The target is an ssDNA binding protein from unclassified Caudoviricetes.

Target sequence: MAMPTISGSNATVFGGKDQELKYDVGQYGAYVLFNLGMQKAKKDQYGEWETTAKTTIKAAAYGELAEFIKDNIQHLDKVDFTAEMTGVDLWEGKDGTQANIQVKILTIGAPFRKKEDSGY

Starting nanobody, numbered sequentially along the chain: QVQLVESGGGSVQAGGSLRLSCVASGDISGILIMGWFRQAPGKEREGVAALFPSDGSTYYADSVKGRFTVSLDNAKNTVYLQMNSLKPEDTALYYCAAHKWGSGGPYSLDLEYYWGQGTQVTVSA

Folding the sequences together gives this model.
């Protein structure tokens, strides 16, 4: 039975502390690890963007998909993705209990976005 | 921490069958691969069979394809290795293994192997 599937759009790819995606070749083939950041925002009464929700997902990909990601996707890139949930990690930080969703990537690629007037 | 406990090892004559079990408990979230390794005396530990719990896809070493079957009971967090047509060369200590996300906060990128204590399989000619 497959685990729940999630999808996201316009997520930001983050490497680890060294700002690099982690690639390696293990016993069962290549894999790559990275984070996906997503947020929702709205404009406040002064026209400034204010984040209203934020989440970070830990992602793994395997095999040919891992090779594609290693060669084509970098820290700070924007992506659309689908993934299977593999778990939720709870960890204790300075600000209390934090949770990270953990996923195995099924599909990933650059999003199509219409360029907006305020986009740089 | 995840804990892995194997069972089902033993002695069998060539051509026979055994079924190994591995129960995962504790912090089982973030397991990407569950499977089996083996180590014969004087040899390096080698991967035997594994599966991805998320979609059930599997991997087998060439030396065991067609003879061994890995499967998962998600409700019991138990992975099995059905070993058929056993040969003396399959004699080894068989380890359950999980490849799992480590802990370290939102930007830490670590996968680690977790190992059971092993269960002995001995195949006599």
């Amino acid at each position: 039975m497959a685990m729940p599937t999630i999808s996201g759009s316009n997520a930001t790819v983050f490497g680890g502390k060294d700002q690099e995606l982690k690639y390696d070749v293990g016993q069962y083939g290549a894999y790559v690890l990275f984070n996906l950041g997503m947020q929702k925002a709205k404009k406040d009464q002064y026209g400034e963007w204010e984040t209203t929700a934020k989440t970070t997902i830990k992602a793994a990909a395997y095999g040919e998909l891992a090779e594609f990601i290693k060669d084509n996707i970098q820290h700070l890139d924007k992506v659309d993705f689908t993934a299977e949930m593999t778990g939720v990690d709870l960890w204790e930080g300075k600000d209390g209990t934090q949770a990270n969703i953990q996923v195995k990537i099924l599909t990933i690629g650059a999003p199509f976005r219409k360029k907006e007037d305020s986009g740089y | 921490q995840v804990q892995l406990v194997e069972s089902g090892g033993g002695s069998v004559q060539a051509g026979g069958s055994l079924r190994l079990s591995c129960v995962a408990s504790g912090d089982i979230s973030g397991i990407l691969i569950m499977g089996w390794f083996r180590q014969a005396p004087g040899k390096e530990r080698e991967g035997v069979a594994a599966l991805f719990p998320s979609d059930g896809s599997t991997y087998y070493a060439d030396s065991v394809k067609g003879r061994f079957t890995v499967s998962l009971d998600n409700a019991k967090n138990t992975v099995y290795l059905q070993m058929n047509s056993l040969k003396p060369e399959d004699t080894a200590l068989y380890y359950c293994a999980a490849h799992k996300w480590g802990s370290g906060g939102p930007y830490s990128l670590d996968l680690e192997y977790y190992w059971g204590q092993g269960t002995q399989v001995t195949v006599s000619a």

The structures and binding effects described here, however plausible, are computed rather than measured.

## Variant 1: F52Q

For F52Q, predicted binding to the target is much lower. In the binder's CDR2, F52 rests against target Y62 and K104. Glutamine replaces that ring with a polar amide, and no reliable pose emerges, so the loss of aromatic packing is only a likely explanation.

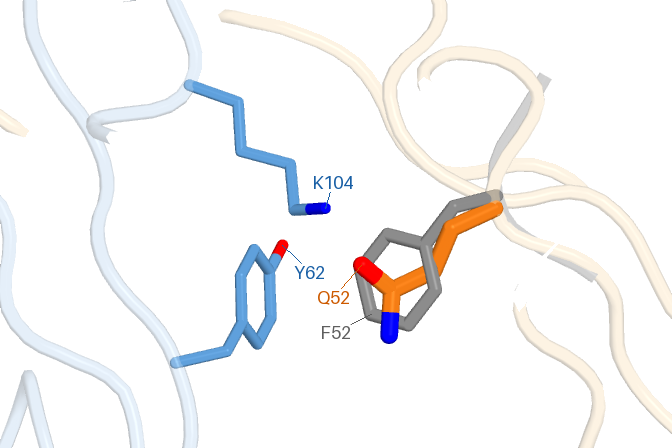
F52Q laid onto the earlier pose, with the old side chain in gray, the new one in orange, and target Y62 and K104 in blue. In every panel, a dashed line is a polar contact in that particular model; the text counts only contacts that most of the models share.

## Variant 2: F52M

The F52M variant is expected to lose affinity for the target. Its pose is also uncertain, but the penalty is smaller than with glutamine. Methionine may preserve some hydrophobic contact with target Y62 and K104 while lacking a ring's flat face. The starting design remains the parent sequence.

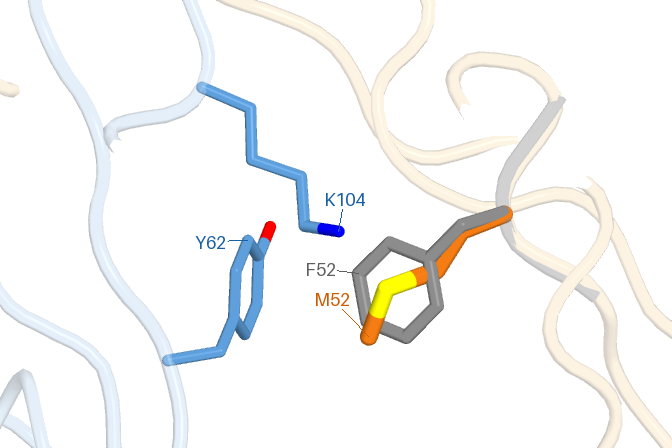
F52M laid onto the earlier pose beside target Y62 and K104.

## Variant 3: Y107G

Next is Y107G, whose modelled binding is stronger than that of the parent sequence. This CDR3 position gives up packing against target F14 and N35 and forms a backbone-to-backbone hydrogen bond with target K17. Nearby, the backbone of binder G104 gains hydrogen bonds to target K58, D89 and N100. Glycine probably lets the loop settle closer to these polar partners. Y107G is carried forward.

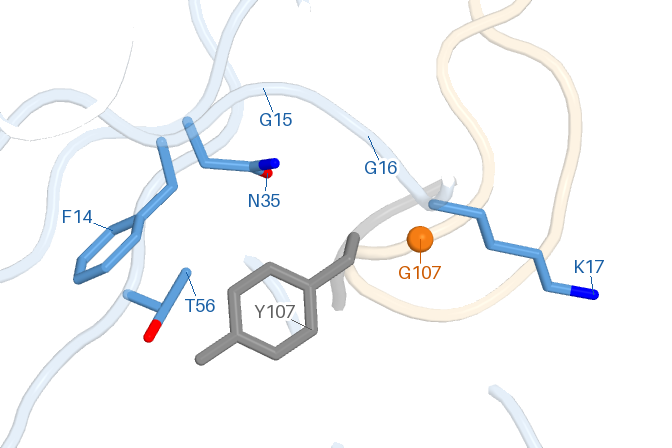
Y107G among target F14, K17 and N35.

## Variant 4: F52W + S108N

For F52W + S108N, predicted binding is higher. Binder W52 keeps target Y62 and K104 and, with its larger ring system, also reaches Y28. Binder N108 makes the same backbone hydrogen bond to target K58 as serine did. Elsewhere, binder S54 and H99 lose contact with target M3 and Y31, respectively. Broader aromatic packing could explain the gain, though neither substitution is tested alone. Both are kept.

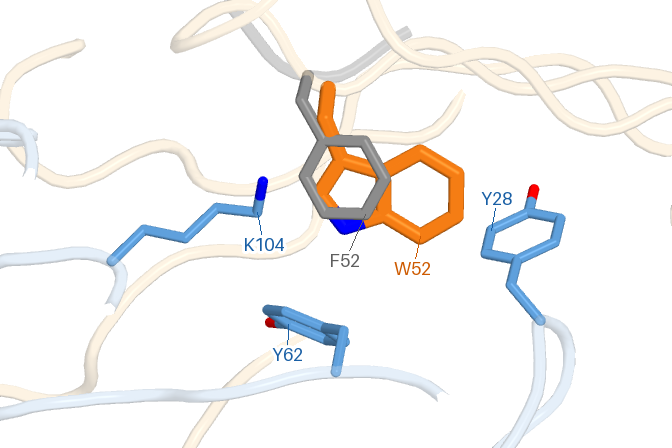
F52W with target Y28, Y62 and K104.

## Variant 5: G30S + P106E

The G30S + P106E variant is predicted to lose much of its affinity. In CDR1, position 30 trades a backbone hydrogen bond with target T86 for a hydrogen bond to Q102. In CDR3, proline packs against target T56 and W91 and bonds through its backbone to N35, whereas glutamate only grazes the first two. Binder L32 also leaves target A60 and Y62. Either substitution could be responsible, and both are dropped.

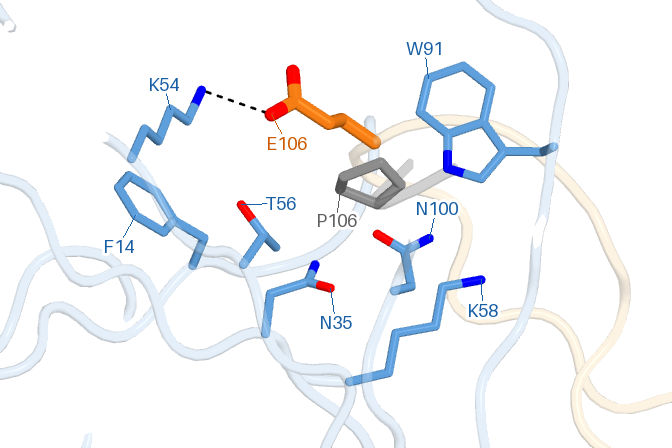
P106E near target N35, T56 and W91.

## Variant 6: G30R + G104L

With G30R + G104L, computed binding is far weaker than that of the parent sequence. Both glycines make backbone hydrogen bonds, G30 to target T86 and G104 to target K58, D89 and N100. Bulky side chains may obstruct such close approaches, but the variant cannot be placed reliably enough to tell.

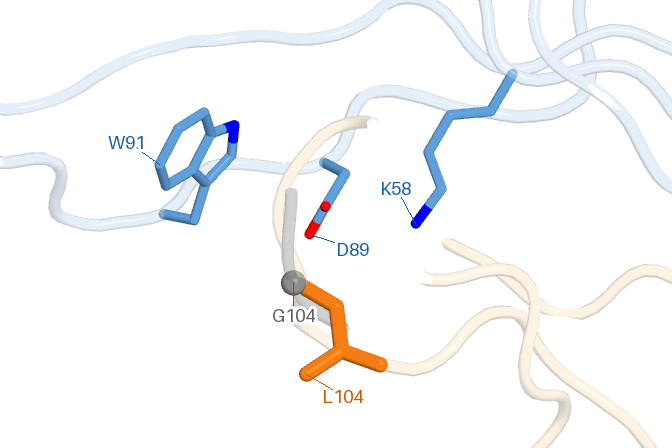
G104L with target K58, D89 and W91.

## Variant 7: S29W

For S29W, modelled binding is lower. The binder's serine hydrogen-bonds to the backbone of target V88, while tryptophan finds no stable partner. Binder W52 also loses target Y28, and binder S103 loses its bond to target D89. The added bulk seems to disturb the interface without contributing any packing.

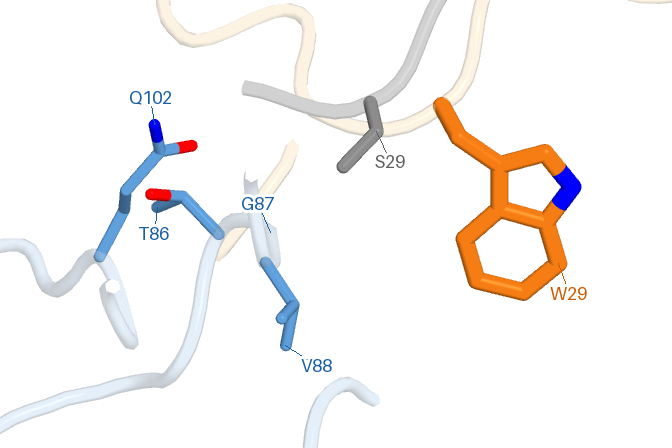
S29W beside target T86, G87, V88 and Q102.

## Variant 8: W101Q

The W101Q variant is expected to lose a great deal of affinity. In CDR3, W101 lies across target L33, K58, A59, A60 and Q102 and hydrogen-bonds to T86. Glutamine packs against only A60 and Q102, adding a bond to the K58 backbone. Neighboring binder residues gain some hydrogen bonds and lose others. These polar contacts apparently cannot replace a broad ring lying on the target's strands.

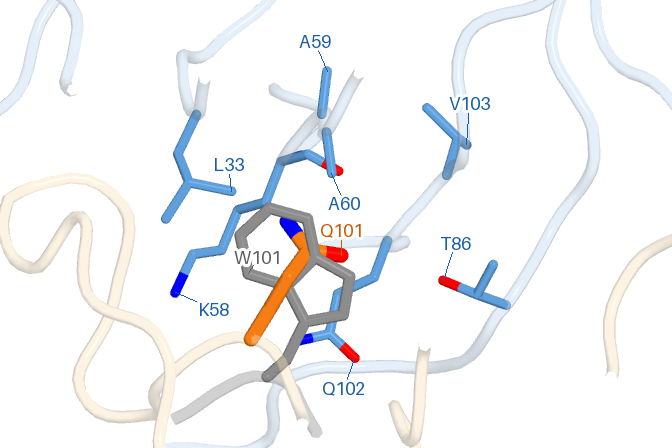
W101Q against target L33, K58, A60 and Q102.

## Variant 9: W101F

Here the substitution is W101F, and predicted binding is on par with that of the parent sequence. Phenylalanine retains target K58, A59, A60 and Q102 but gives up L33 and the T86 hydrogen bond. Set beside the glutamine result, this suggests that an aromatic face matters more than tryptophan's hydrogen-bonding nitrogen. The parent sequence stays as it is.

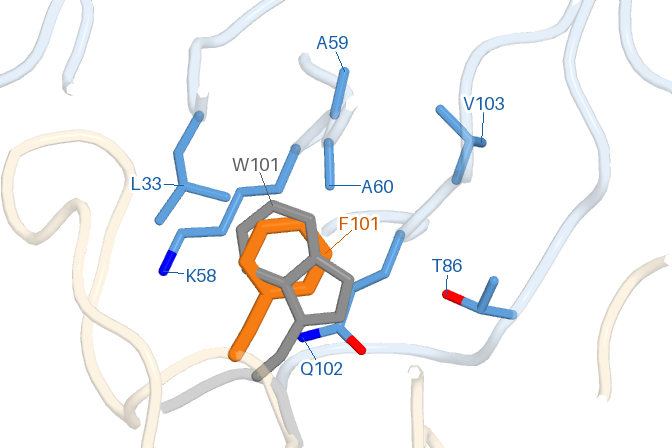
W101F against target K58, A59, A60 and Q102.

## Variant 10: W52L + G104S

For W52L + G104S, computed binding is much lower. Leucine removes the ring that meets target Y28, Y62 and K104, while serine adds a side chain where the binder's backbone approaches target K58, D89 and N100. Either could be costly, and there is no dependable pose to help separate them.

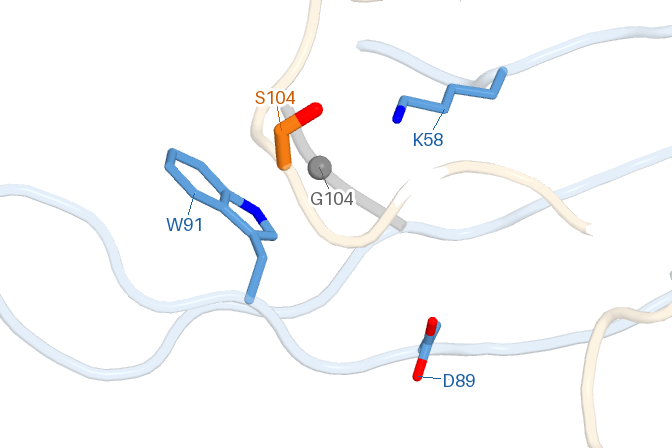
G104S near target K58, D89 and W91.

## Variant 11: L32V + G105T

The L32V + G105T variant is predicted to lose affinity sharply. Binder L32 spans target A60, Y62 and T86, but the shorter valine reaches only Y62. Binder T105 keeps glycine's backbone bond to target K58 and adds packing against W91, yet its neighbor G104 loses its own bond to K58. Reduced CDR1 packing and a shifted CDR3 may both contribute.

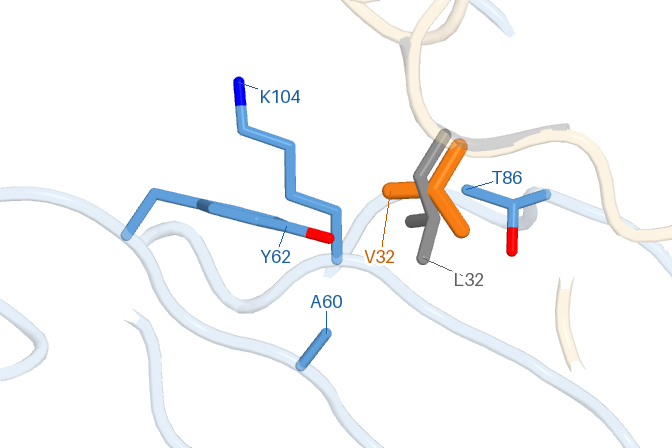
L32V with target A60, Y62 and T86.

## Variant 12: N108Y

In the case of N108Y, modelled binding is stronger than that of the parent sequence. Position 108 still makes only its backbone hydrogen bond to target K58, so its own contacts do not explain the gain. The effect may be indirect, since binder H99 regains target Y31 and binder L109 now meets target K58. N108Y joins the parent sequence.

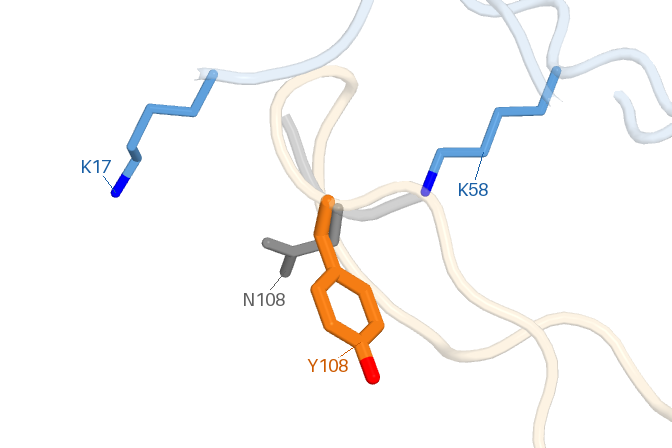
N108Y near target K17 and K58.

## Variant 13: G35L + W52D

For G35L + W52D, predicted binding is far lower. Binder G35 only brushes target Y28, and leucine makes no lasting contact there. Binder D52 forms a salt bridge with target K104 but gives up tryptophan's packing against Y28, Y62 and K104. Binder L32 and S54 lose packing too. The charge pair seems a poor exchange for the ring, although G35L may share the blame.

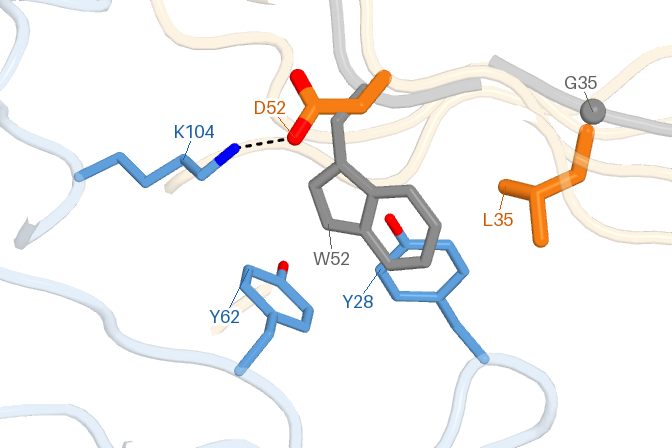
G35L + W52D with target Y28, Y62 and K104.

## Variant 14: I33L + W101F

The I33L + W101F variant is expected to gain affinity. At binder position 33, leucine keeps target Y28 and releases Y62, while binder F101 again covers target K58, A59, A60 and Q102. New hydrogen bonds link binder H99 to target Y62, and the backbones of binder W36 and D55 to target Y28 and E84, respectively. Some contacts disappear, including binder W52 with target Y28.

W101F alone is neutral in an earlier parent sequence, so the gain may come from I33L or from the combination. Both are carried forward.

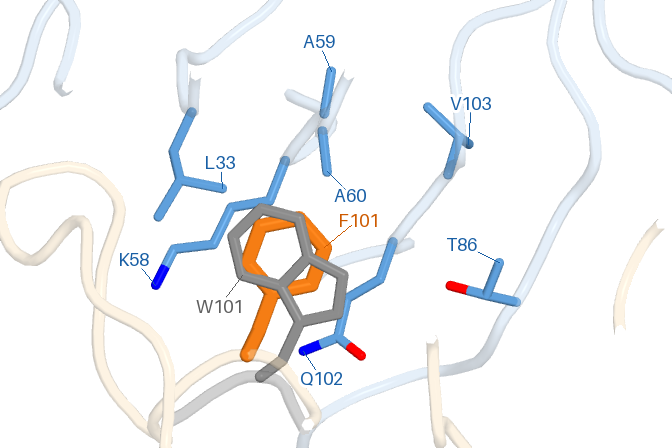
W101F beside target K58, A59, A60 and Q102.

## Variant 15: W52F + G107L

With W52F + G107L, computed binding is weaker than that of the parent sequence. Binder F52 still meets target Y62 and K104, and binder L107 keeps the backbone bond to target K17 while adding packing there. However, binder G104 loses its bonds to target K58 and D89, and binder D55 its bond to target E84. Bulk at 107 may unsettle CDR3, though the smaller ring at 52 could also matter. Neither is kept.

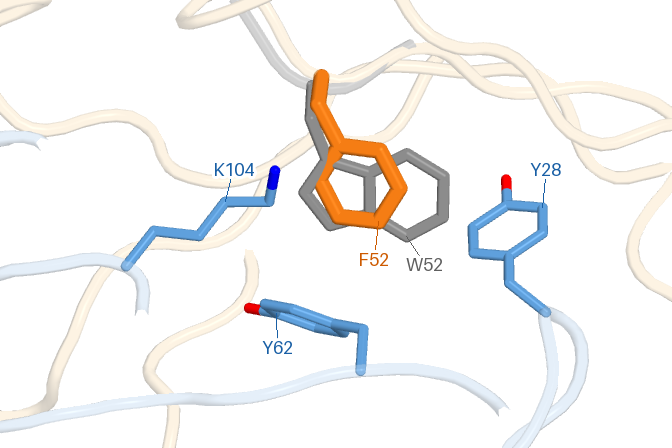
W52F with target Y28, Y62 and K104.

## What this target wants

The best design carries I33L + F52W + W101F + Y107G + S108Y. It is predicted to bind far better than the starting nanobody, with a confidently modelled interface.

Final sequence: QVQLVESGGGSVQAGGSLRLSCVASGDISGILLMGWFRQAPGKEREGVAALWPSDGSTYYADSVKGRFTVSLDNAKNTVYLQMNSLKPEDTALYYCAAHKFGSGGPGYLDLEYYWGQGTQVTVSA

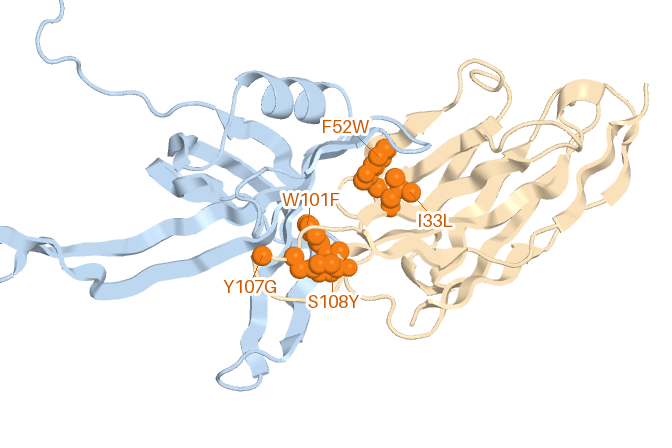
The final complex, with the target in pale blue, the binder in pale orange, and side chains that differ from the start as orange spheres.

The predictions favor two aromatic anchors on the binder. Position 52 sits against target Y62 and K104, with tryptophan in the best designs, and position 101 covers target K58, A59, A60 and Q102 with either phenylalanine or tryptophan. Around them, binder leucines at 32 and 33 pack against target A60, T86 and Y28. Untested binder positions add further contacts: L109 and L111 meet target L33, while D55 and D110 form salt bridges with target K104 and K22.

They also favor a CDR3 that engages the target through its backbone, with glycines at 104, 105 and 107, proline at 106 and tyrosine at 108. This stretch hydrogen-bonds to target K17, N35, K58, D89 and N100, much as binder G30 does to target T86.

The predictions argue against non-aromatic residues at either anchor and against tryptophan at binder position 29. Every variant that replaces an interface glycine also fares worse, though always alongside a second substitution, so the cautious choice is to keep glycine where the binder's backbone makes the contact.